Q: The target is a bacterial polyhydroxyalkanoic acid system protein: MPSVNVVVDHSLNRDDAKERIKKLFDKLKEDFQDKISDVNEIWNENHSDFSFKIMGLLMKGRLSVSSSDVRLDGQIPFTALPFKKLIENTIRKEAINLLSE

The starting nanobody is: EVQLVESGGGLVQAGGSLRLSCVASGIEFGDNLMAWYRQPPGNERDWVATILEKYTLYADSVKGRFTVSRDNAKNTLYLQMNSLEPEDTATYYCWDFEYRIWGQGTLVTVSS

Predicted starting complex, target first:
Amino acid sequence: MPSVNVVVDHSLNRDDAKERIKKLFDKLKEDFQDKISDVNEIWNENHSDFSFKIMGLLMKGRLSVSSSDVRLDGQIPFTALPFKKLIENTIRKEAINLLSE
Amino acid sequence: EVQLVESGGGLVQAGGSLRLSCVASGIEFGDNLMAWYRQPPGNERDWVATILEKYTLYADSVKGRFTVSRDNAKNTLYLQMNSLEPEDTATYYCWDFEYRIWGQGTLVTVSS
Repeated sequence: MPSVNVVVDHSLNRDDAKERIKKLFDKLKEDFQDKISDVNEIWNENHSDFSFKIMGLLMKGRLSVSSSDVRLDGQIPFTALPFKKLIENTIRKEAINLLSE
Repeated sequence: EVQLVESGGGLVQAGGSLRLSCVASGIEFGDNLMAWYRQPPGNERDWVATILEKYTLYADSVKGRFTVSRDNAKNTLYLQMNSLEPEDTATYYCWDFEYRIWGQGTLVTVSS
């Protein structure tokens, strides 16, 4: 399956970065409510395994928080490959916004 | 301000066709990611079709019957619906991903 990969640097401590980036999932749920389905997210310490469908696109992967960056490594179906750059750019923009406060 | 307005809905017999329009004001669509959703009476909104540039995706229930297209000169998104079935009865909405906005919806009623 094609991948989407986003890394965003931050200058926060890890726990602060984690708390901010947790808002990414909350904002996704709020913004896309009835347009998003099959939502599953499981946090384990400093990473989250997630999956969901949006606008006909299945996404799944892992979001990881370290002391210097936040990393999203996702998988999309082959039919979504034309949307890869848009997906990555959207995630990057939202993560930067949340981490730069 | 930025606004989307759907039109073209109405009452049609099963097997018939309709073309829905979604016109933007305050922005130009360009190659934005846009989608059609529909809300059957008493149900949640369901995804119907997605367009990004020239790439399109369709829900299995409408594949081969519906076609999404875009005319940037008219700043209009279209949904051509053919071989309509009673199960297609719903309010149809367009959605622009970049601006995170819905239109007001247009009702399609398919009688048997």

A: All structures and effects here are computed rather than measured, with each outcome drawn from comparing modelled interfaces.

Q: Numbering each chain sequentially, what comes of mutating the binder's tyrosine 55 to histidine?

A: It is predicted to be tolerated, without gain, so the starting design remains the incumbent. Either ring at this CDR2 position rests against target Pro82 and Phe83.

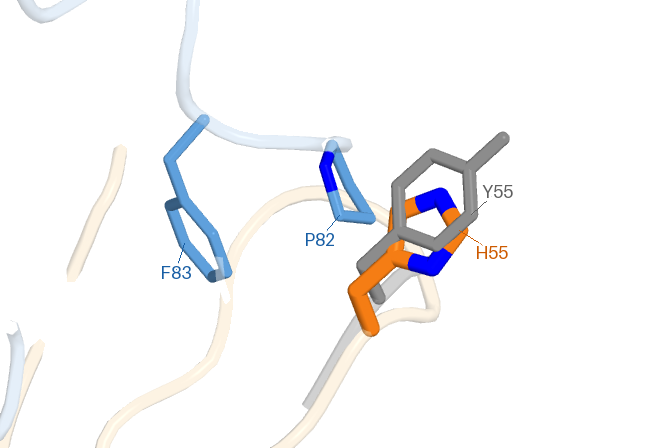
Tyrosine 55 to histidine, with the old side chain gray, the new one orange, and target Pro82 and Phe83 blue. Here and below, any dashes link polar atoms that lie close in one sampled model; the text follows the consensus of the predictions, so the two can differ.

Q: What about tryptophan 95 to isoleucine, in CDR3?

A: Predicted affinity falls, and Trp95 stays. Its broad ring lies against target Lys35 and Met55, which isoleucine may cover less well, though the variant cannot be placed reliably.

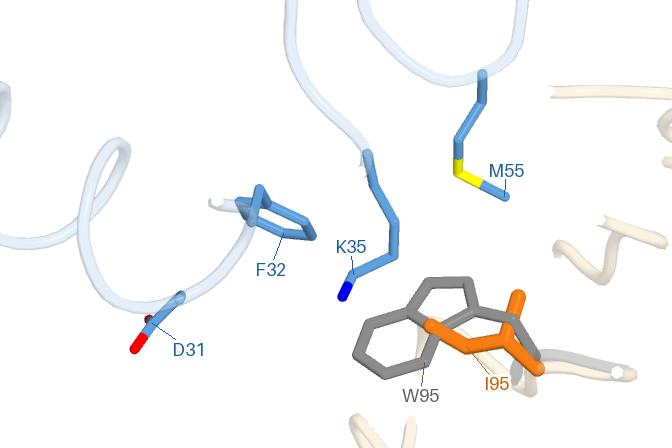
Tryptophan 95 to isoleucine, overlaid on the earlier pose with target Asp31, Phe32, Lys35 and Met55.

Q: How do leucine 33 to aspartate, methionine 34 to valine, phenylalanine 97 to isoleucine and arginine 100 to leucine fare together?

A: They are expected to reduce affinity and are dropped. In the incumbent, CDR1's Leu33 meets target Met55, Phe83 and Leu86, an oily patch probably unsuited to aspartate, while binder Met34 only grazes the target. In CDR3, Phe97 contacts target Phe32, Met55 and Thr90, and Arg100 forms salt bridges. The new pose is uncertain, and no single mutation can be blamed.

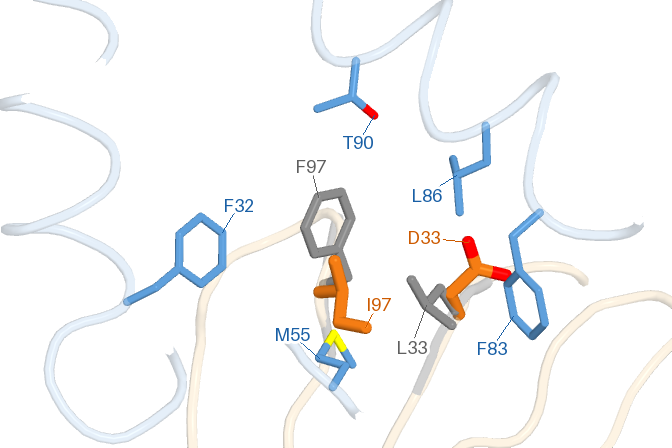
Phenylalanine 97 to isoleucine and leucine 33 to aspartate, overlaid on the earlier pose with target Phe32, Met55, Phe83, Leu86 and Thr90.

Q: And leucine 52 to tryptophan, in CDR2?

A: Predicted binding is stronger, making this the incumbent. Leucine touches target Phe83, whereas tryptophan also reaches Leu86. The wider hydrophobic coverage, with new packing of binder Thr50 against target Met55, may outweigh the hydrogen bonds to the target backbone that binder Tyr37, Trp47 and Thr50 give up.

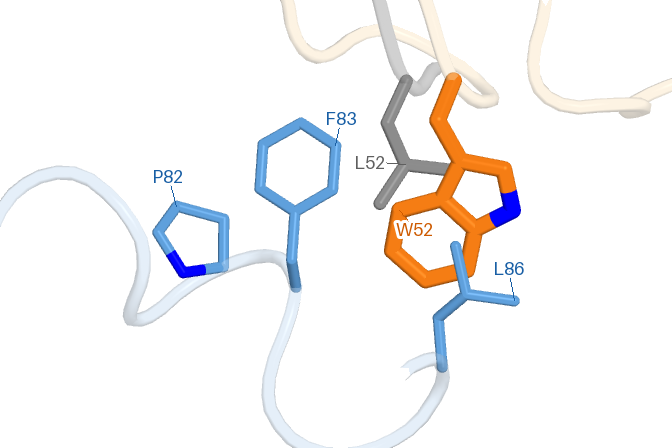
Leucine 52 to tryptophan, beside target Pro82, Phe83 and Leu86.

Q: What does leucine 33 to tryptophan do?

A: Predicted affinity falls sharply, so the incumbent stands. Leu33 sits against target Phe83 and Leu86, and the variant has no dependable placement. The larger ring may not fit among its present neighbours.

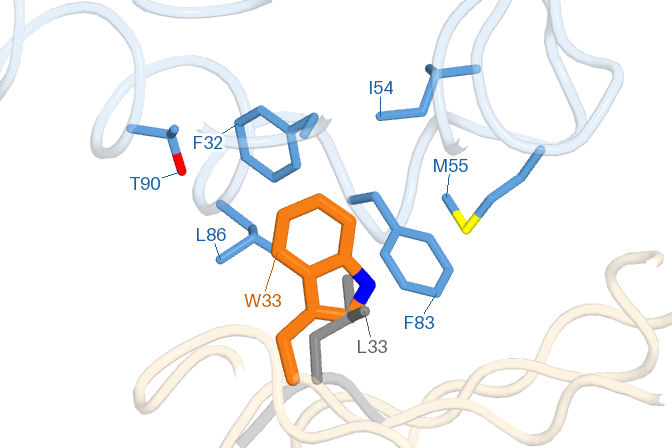
Leucine 33 to tryptophan, with target Phe32, Ile54, Met55, Phe83, Leu86 and Thr90.

Q: The next round changes arginine 100 to tyrosine. What happens?

A: It is predicted to be very damaging and is discarded. Arg100 lies on target Phe32 and pairs with target Asp31 and Glu94, despite the target's positive Lys27 nearby. Neutral tyrosine cannot form those salt bridges, a plausible cause, although its own contacts are unresolved.

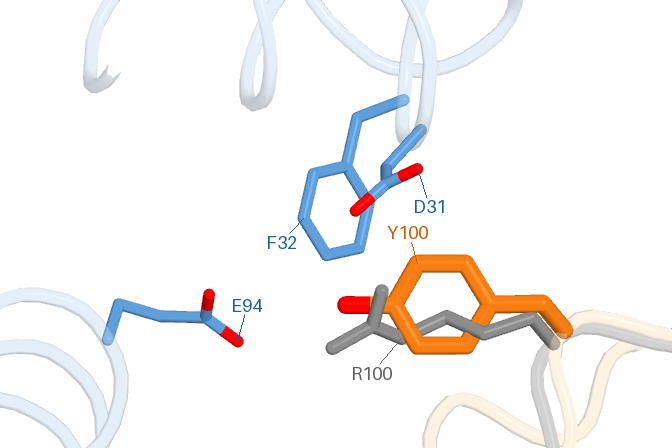
Arginine 100 to tyrosine, overlaid on the earlier pose with target Asp31, Phe32 and Glu94.

Q: And arginine 100 to glycine?

A: Predicted binding is much weaker, so Arg100 stays. The pose is again doubtful, but glycine offers neither charge nor a side chain for packing. Both replacements suggest that the target's acidic residues favor a positive partner.

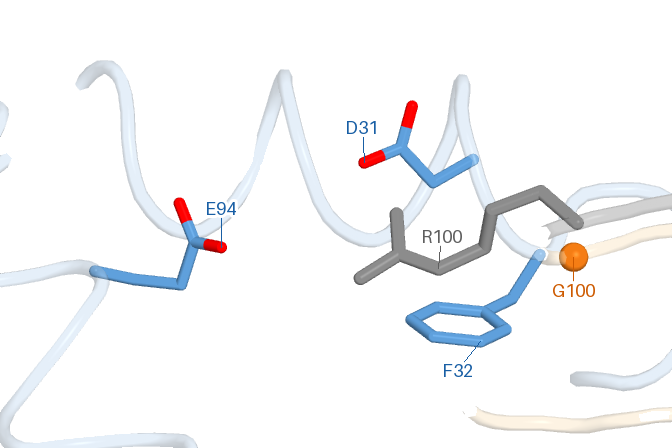
Arginine 100 to glycine, with target Asp31, Phe32 and Glu94.

Q: What follows from combining leucine 33 to tryptophan, tryptophan 52 to phenylalanine, tryptophan 95 to threonine and tyrosine 99 to valine?

A: The set is expected to enhance affinity and becomes the incumbent. Trp33 keeps leucine's contacts with target Phe83 and Leu86 and adds Ile54, Met55, Leu57 and Ile87. Phe52 meets target Pro82 and Phe83, leaving Leu86, while Thr95 keeps target Lys35 but releases Phe32 and Met55. Val99's backbone hydrogen-bonds to target Lys35, where Tyr99 had no lasting contact, and framework Tyr37 gains bonds to the target backbone.

Since Trp33 alone is predicted to be damaging, smaller residues at 52 and 95 may make room for it. This round cannot apportion the credit.

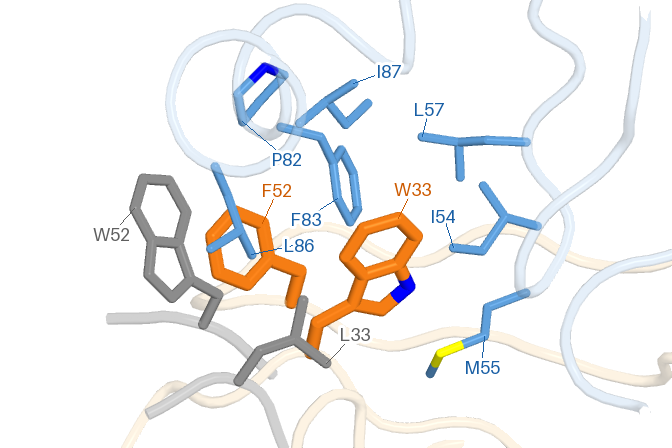
Leucine 33 to tryptophan and tryptophan 52 to phenylalanine, with target Ile54, Met55, Leu57, Pro82, Phe83, Leu86 and Ile87.

Q: How about asparagine 32 to glutamate, in CDR1?

A: Predicted affinity is essentially unchanged, and the mutation is not kept. Asparagine has no stable target partner and glutamate only brushes target Phe83, consistent with a peripheral position.

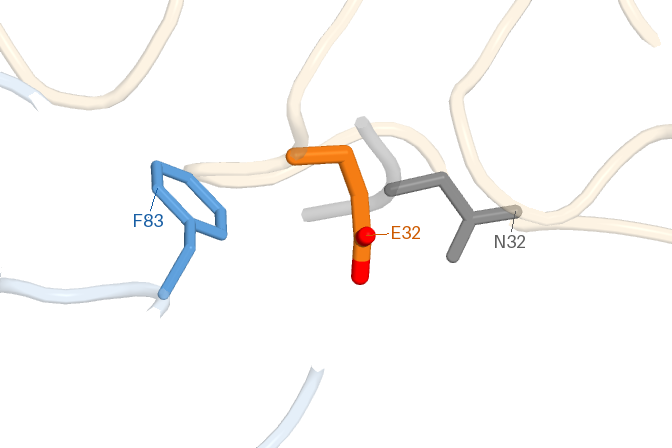
Asparagine 32 to glutamate, near target Phe83.

Q: What of tryptophan 33 to asparagine, threonine 50 to serine, leucine 57 to arginine and aspartate 96 to isoleucine?

A: Together they are expected to reduce affinity greatly, and the incumbent holds. Small, polar asparagine probably cannot replace Trp33's hydrophobic contacts. Also at stake are Thr50's hydrogen bond to the target Met55 backbone, binder Leu57's packing against target Leu57, and Asp96's backbone bond to target Lys35. Without a trustworthy pose or separate mutations, the cause stays open.

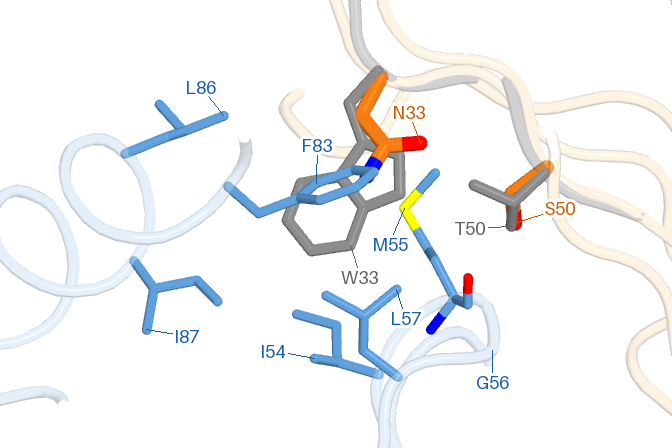
Tryptophan 33 to asparagine and threonine 50 to serine, overlaid on the earlier pose with target Ile54, Met55, Gly56, Leu57, Phe83, Leu86 and Ile87.

Q: What does glutamate 98 to alanine do in CDR3?

A: Predicted binding is weaker, so Glu98 stays. Neither residue touches the target consistently, leaving the loss unexplained.

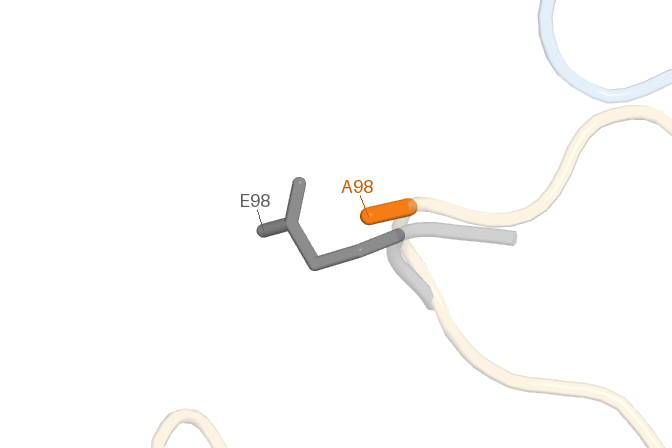
Glutamate 98 to alanine, with no target residue close enough to draw.

Q: And phenylalanine 97 to methionine?

A: Predicted affinity falls steeply, and Phe97 is retained. Methionine keeps target Phe32 and Met55 and adds Ile54, but loses Leu86, Thr90 and the backbone bond to Lys35. A rigid, flat ring seems to span this surface better than a flexible chain.

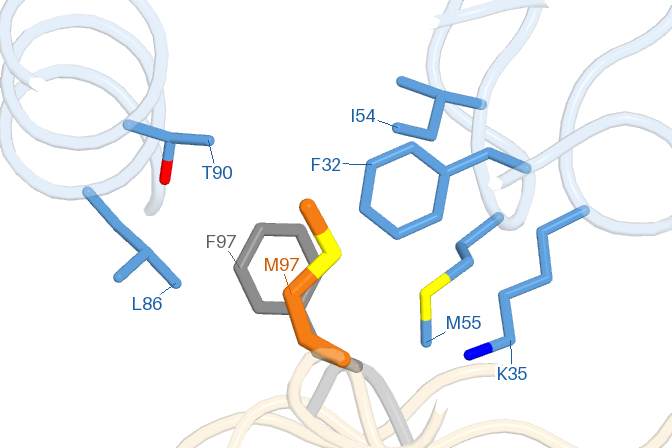
Phenylalanine 97 to methionine, with target Phe32, Lys35, Ile54, Met55, Leu86 and Thr90.

Q: How does a round with phenylalanine 52 to tryptophan, leucine 57 to isoleucine, threonine 95 to isoleucine and arginine 100 to isoleucine turn out?

A: It is predicted to be highly damaging, and nothing carries forward. The original residues contact target Pro82 and Phe83, Leu57, Lys35, and Asp31, respectively; where their replacements sit is unclear. Losing arginine fits the earlier results at 100, but the other mutations may contribute.

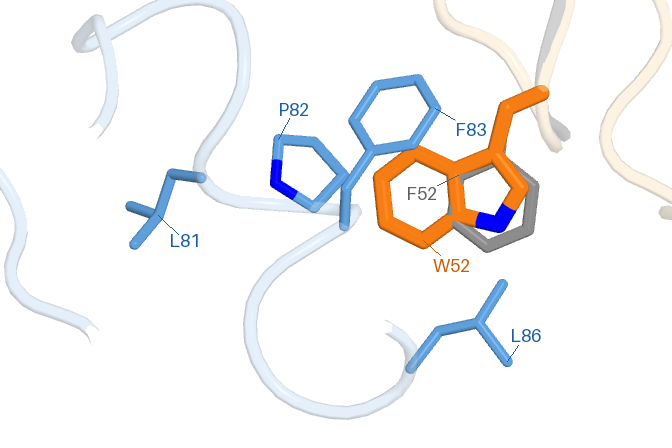
Phenylalanine 52 to tryptophan, overlaid on the earlier pose with target Leu81, Pro82, Phe83 and Leu86.

Q: What about alanine 35 to valine, in CDR1?

A: Predicted binding is far weaker, so Ala35 stays. Its methyl group touches target Met55, and branched valine may crowd that spot, though no reliable pose confirms this.

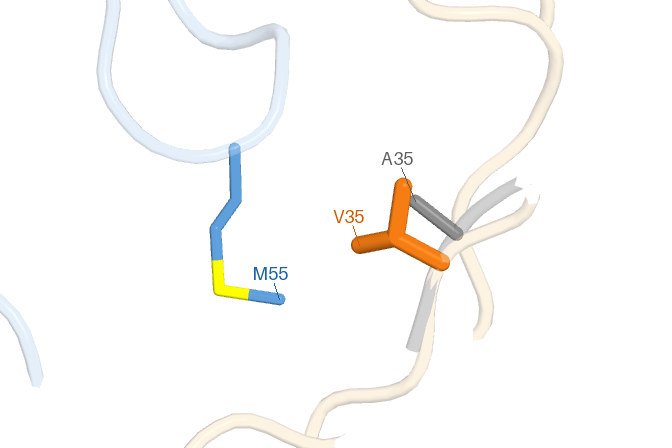
Alanine 35 to valine, beside target Met55.

Q: And the binder's leucine 57 to serine, in CDR2?

A: Predicted affinity rises, giving a new incumbent. Leucine leans on target Leu57, whereas serine merely skims target Gly56. Binder Thr95 gains target Met55 and binder Phe97 gains target Ile54, while Phe52 loses target Pro82. A small polar residue here may let CDR3 settle closer.

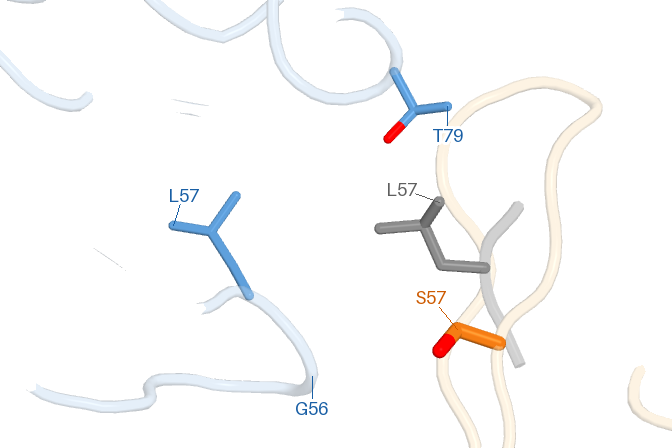
Leucine 57 to serine, with target Gly56, Leu57 and Thr79.

Q: What comes of the binder's aspartate 31 to serine?

A: It is expected to reduce affinity and is left out. Both residues at this CDR1 position only graze target Phe83. Binder Thr95 loses target Met55, but the local contacts do not show why.

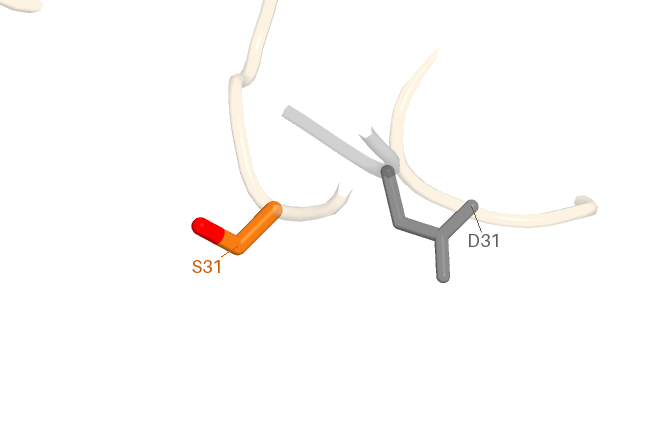
Aspartate 31 to serine, with no target residue near enough to show.

Q: And aspartate 96 to alanine, in CDR3?

A: Predicted affinity falls a long way, so Asp96 remains. The backbone bond to target Lys35 survives and Phe52 regains target Pro82, but binder Ala35 and Thr95 lose target Met55, and Arg100 loses its packing against target Asp31. Aspartate may help hold the loop in shape.

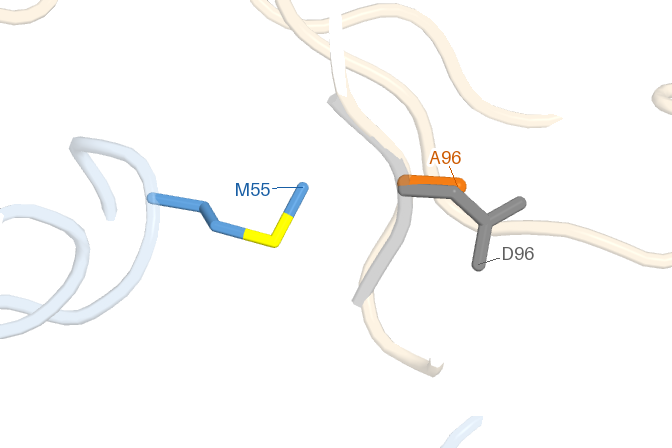
Aspartate 96 to alanine, with target Met55.

Q: Which design is best overall?

A: The one carrying leucine 33 to tryptophan, leucine 52 to phenylalanine, leucine 57 to serine, tryptophan 95 to threonine and tyrosine 99 to valine. Its predicted binding is much stronger than the starting design's, with moderate confidence in the interface.

Its sequence is: EVQLVESGGGLVQAGGSLRLSCVASGIEFGDNWMAWYRQPPGNERDWVATIFEKYTSYADSVKGRFTVSRDNAKNTLYLQMNSLEPEDTATYYCTDFEVRIWGQGTLVTVSS

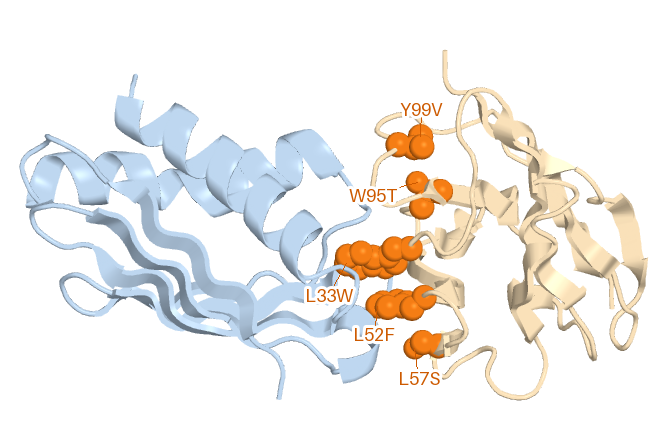
The whole final complex, with the target pale blue, the binder pale orange and the changed side chains as orange spheres.

Q: What does this target want from a binder?

A: The predictions favor aromatic coverage of the hydrophobic surface around target Met55 and Phe83, supplied by binder Trp33, Phe52 and Phe97. Trp33 is favored only in the combination with the smaller Phe52, Thr95 and Val99. Small residues suit binder positions 35 and 57, namely alanine and serine.

At the polar edge, the modelled interface pairs binder Arg100 with target Asp31 and binder Arg45 with target Asp34, while Tyr37 and the CDR3 backbone hydrogen-bond to target Lys35. The predictions argue against removing the charge at binder position 100, replacing the ring at 97 or enlarging 35. They also favor keeping the binder's Asp31, Asp96 and Glu98, even though those side chains make little direct contact.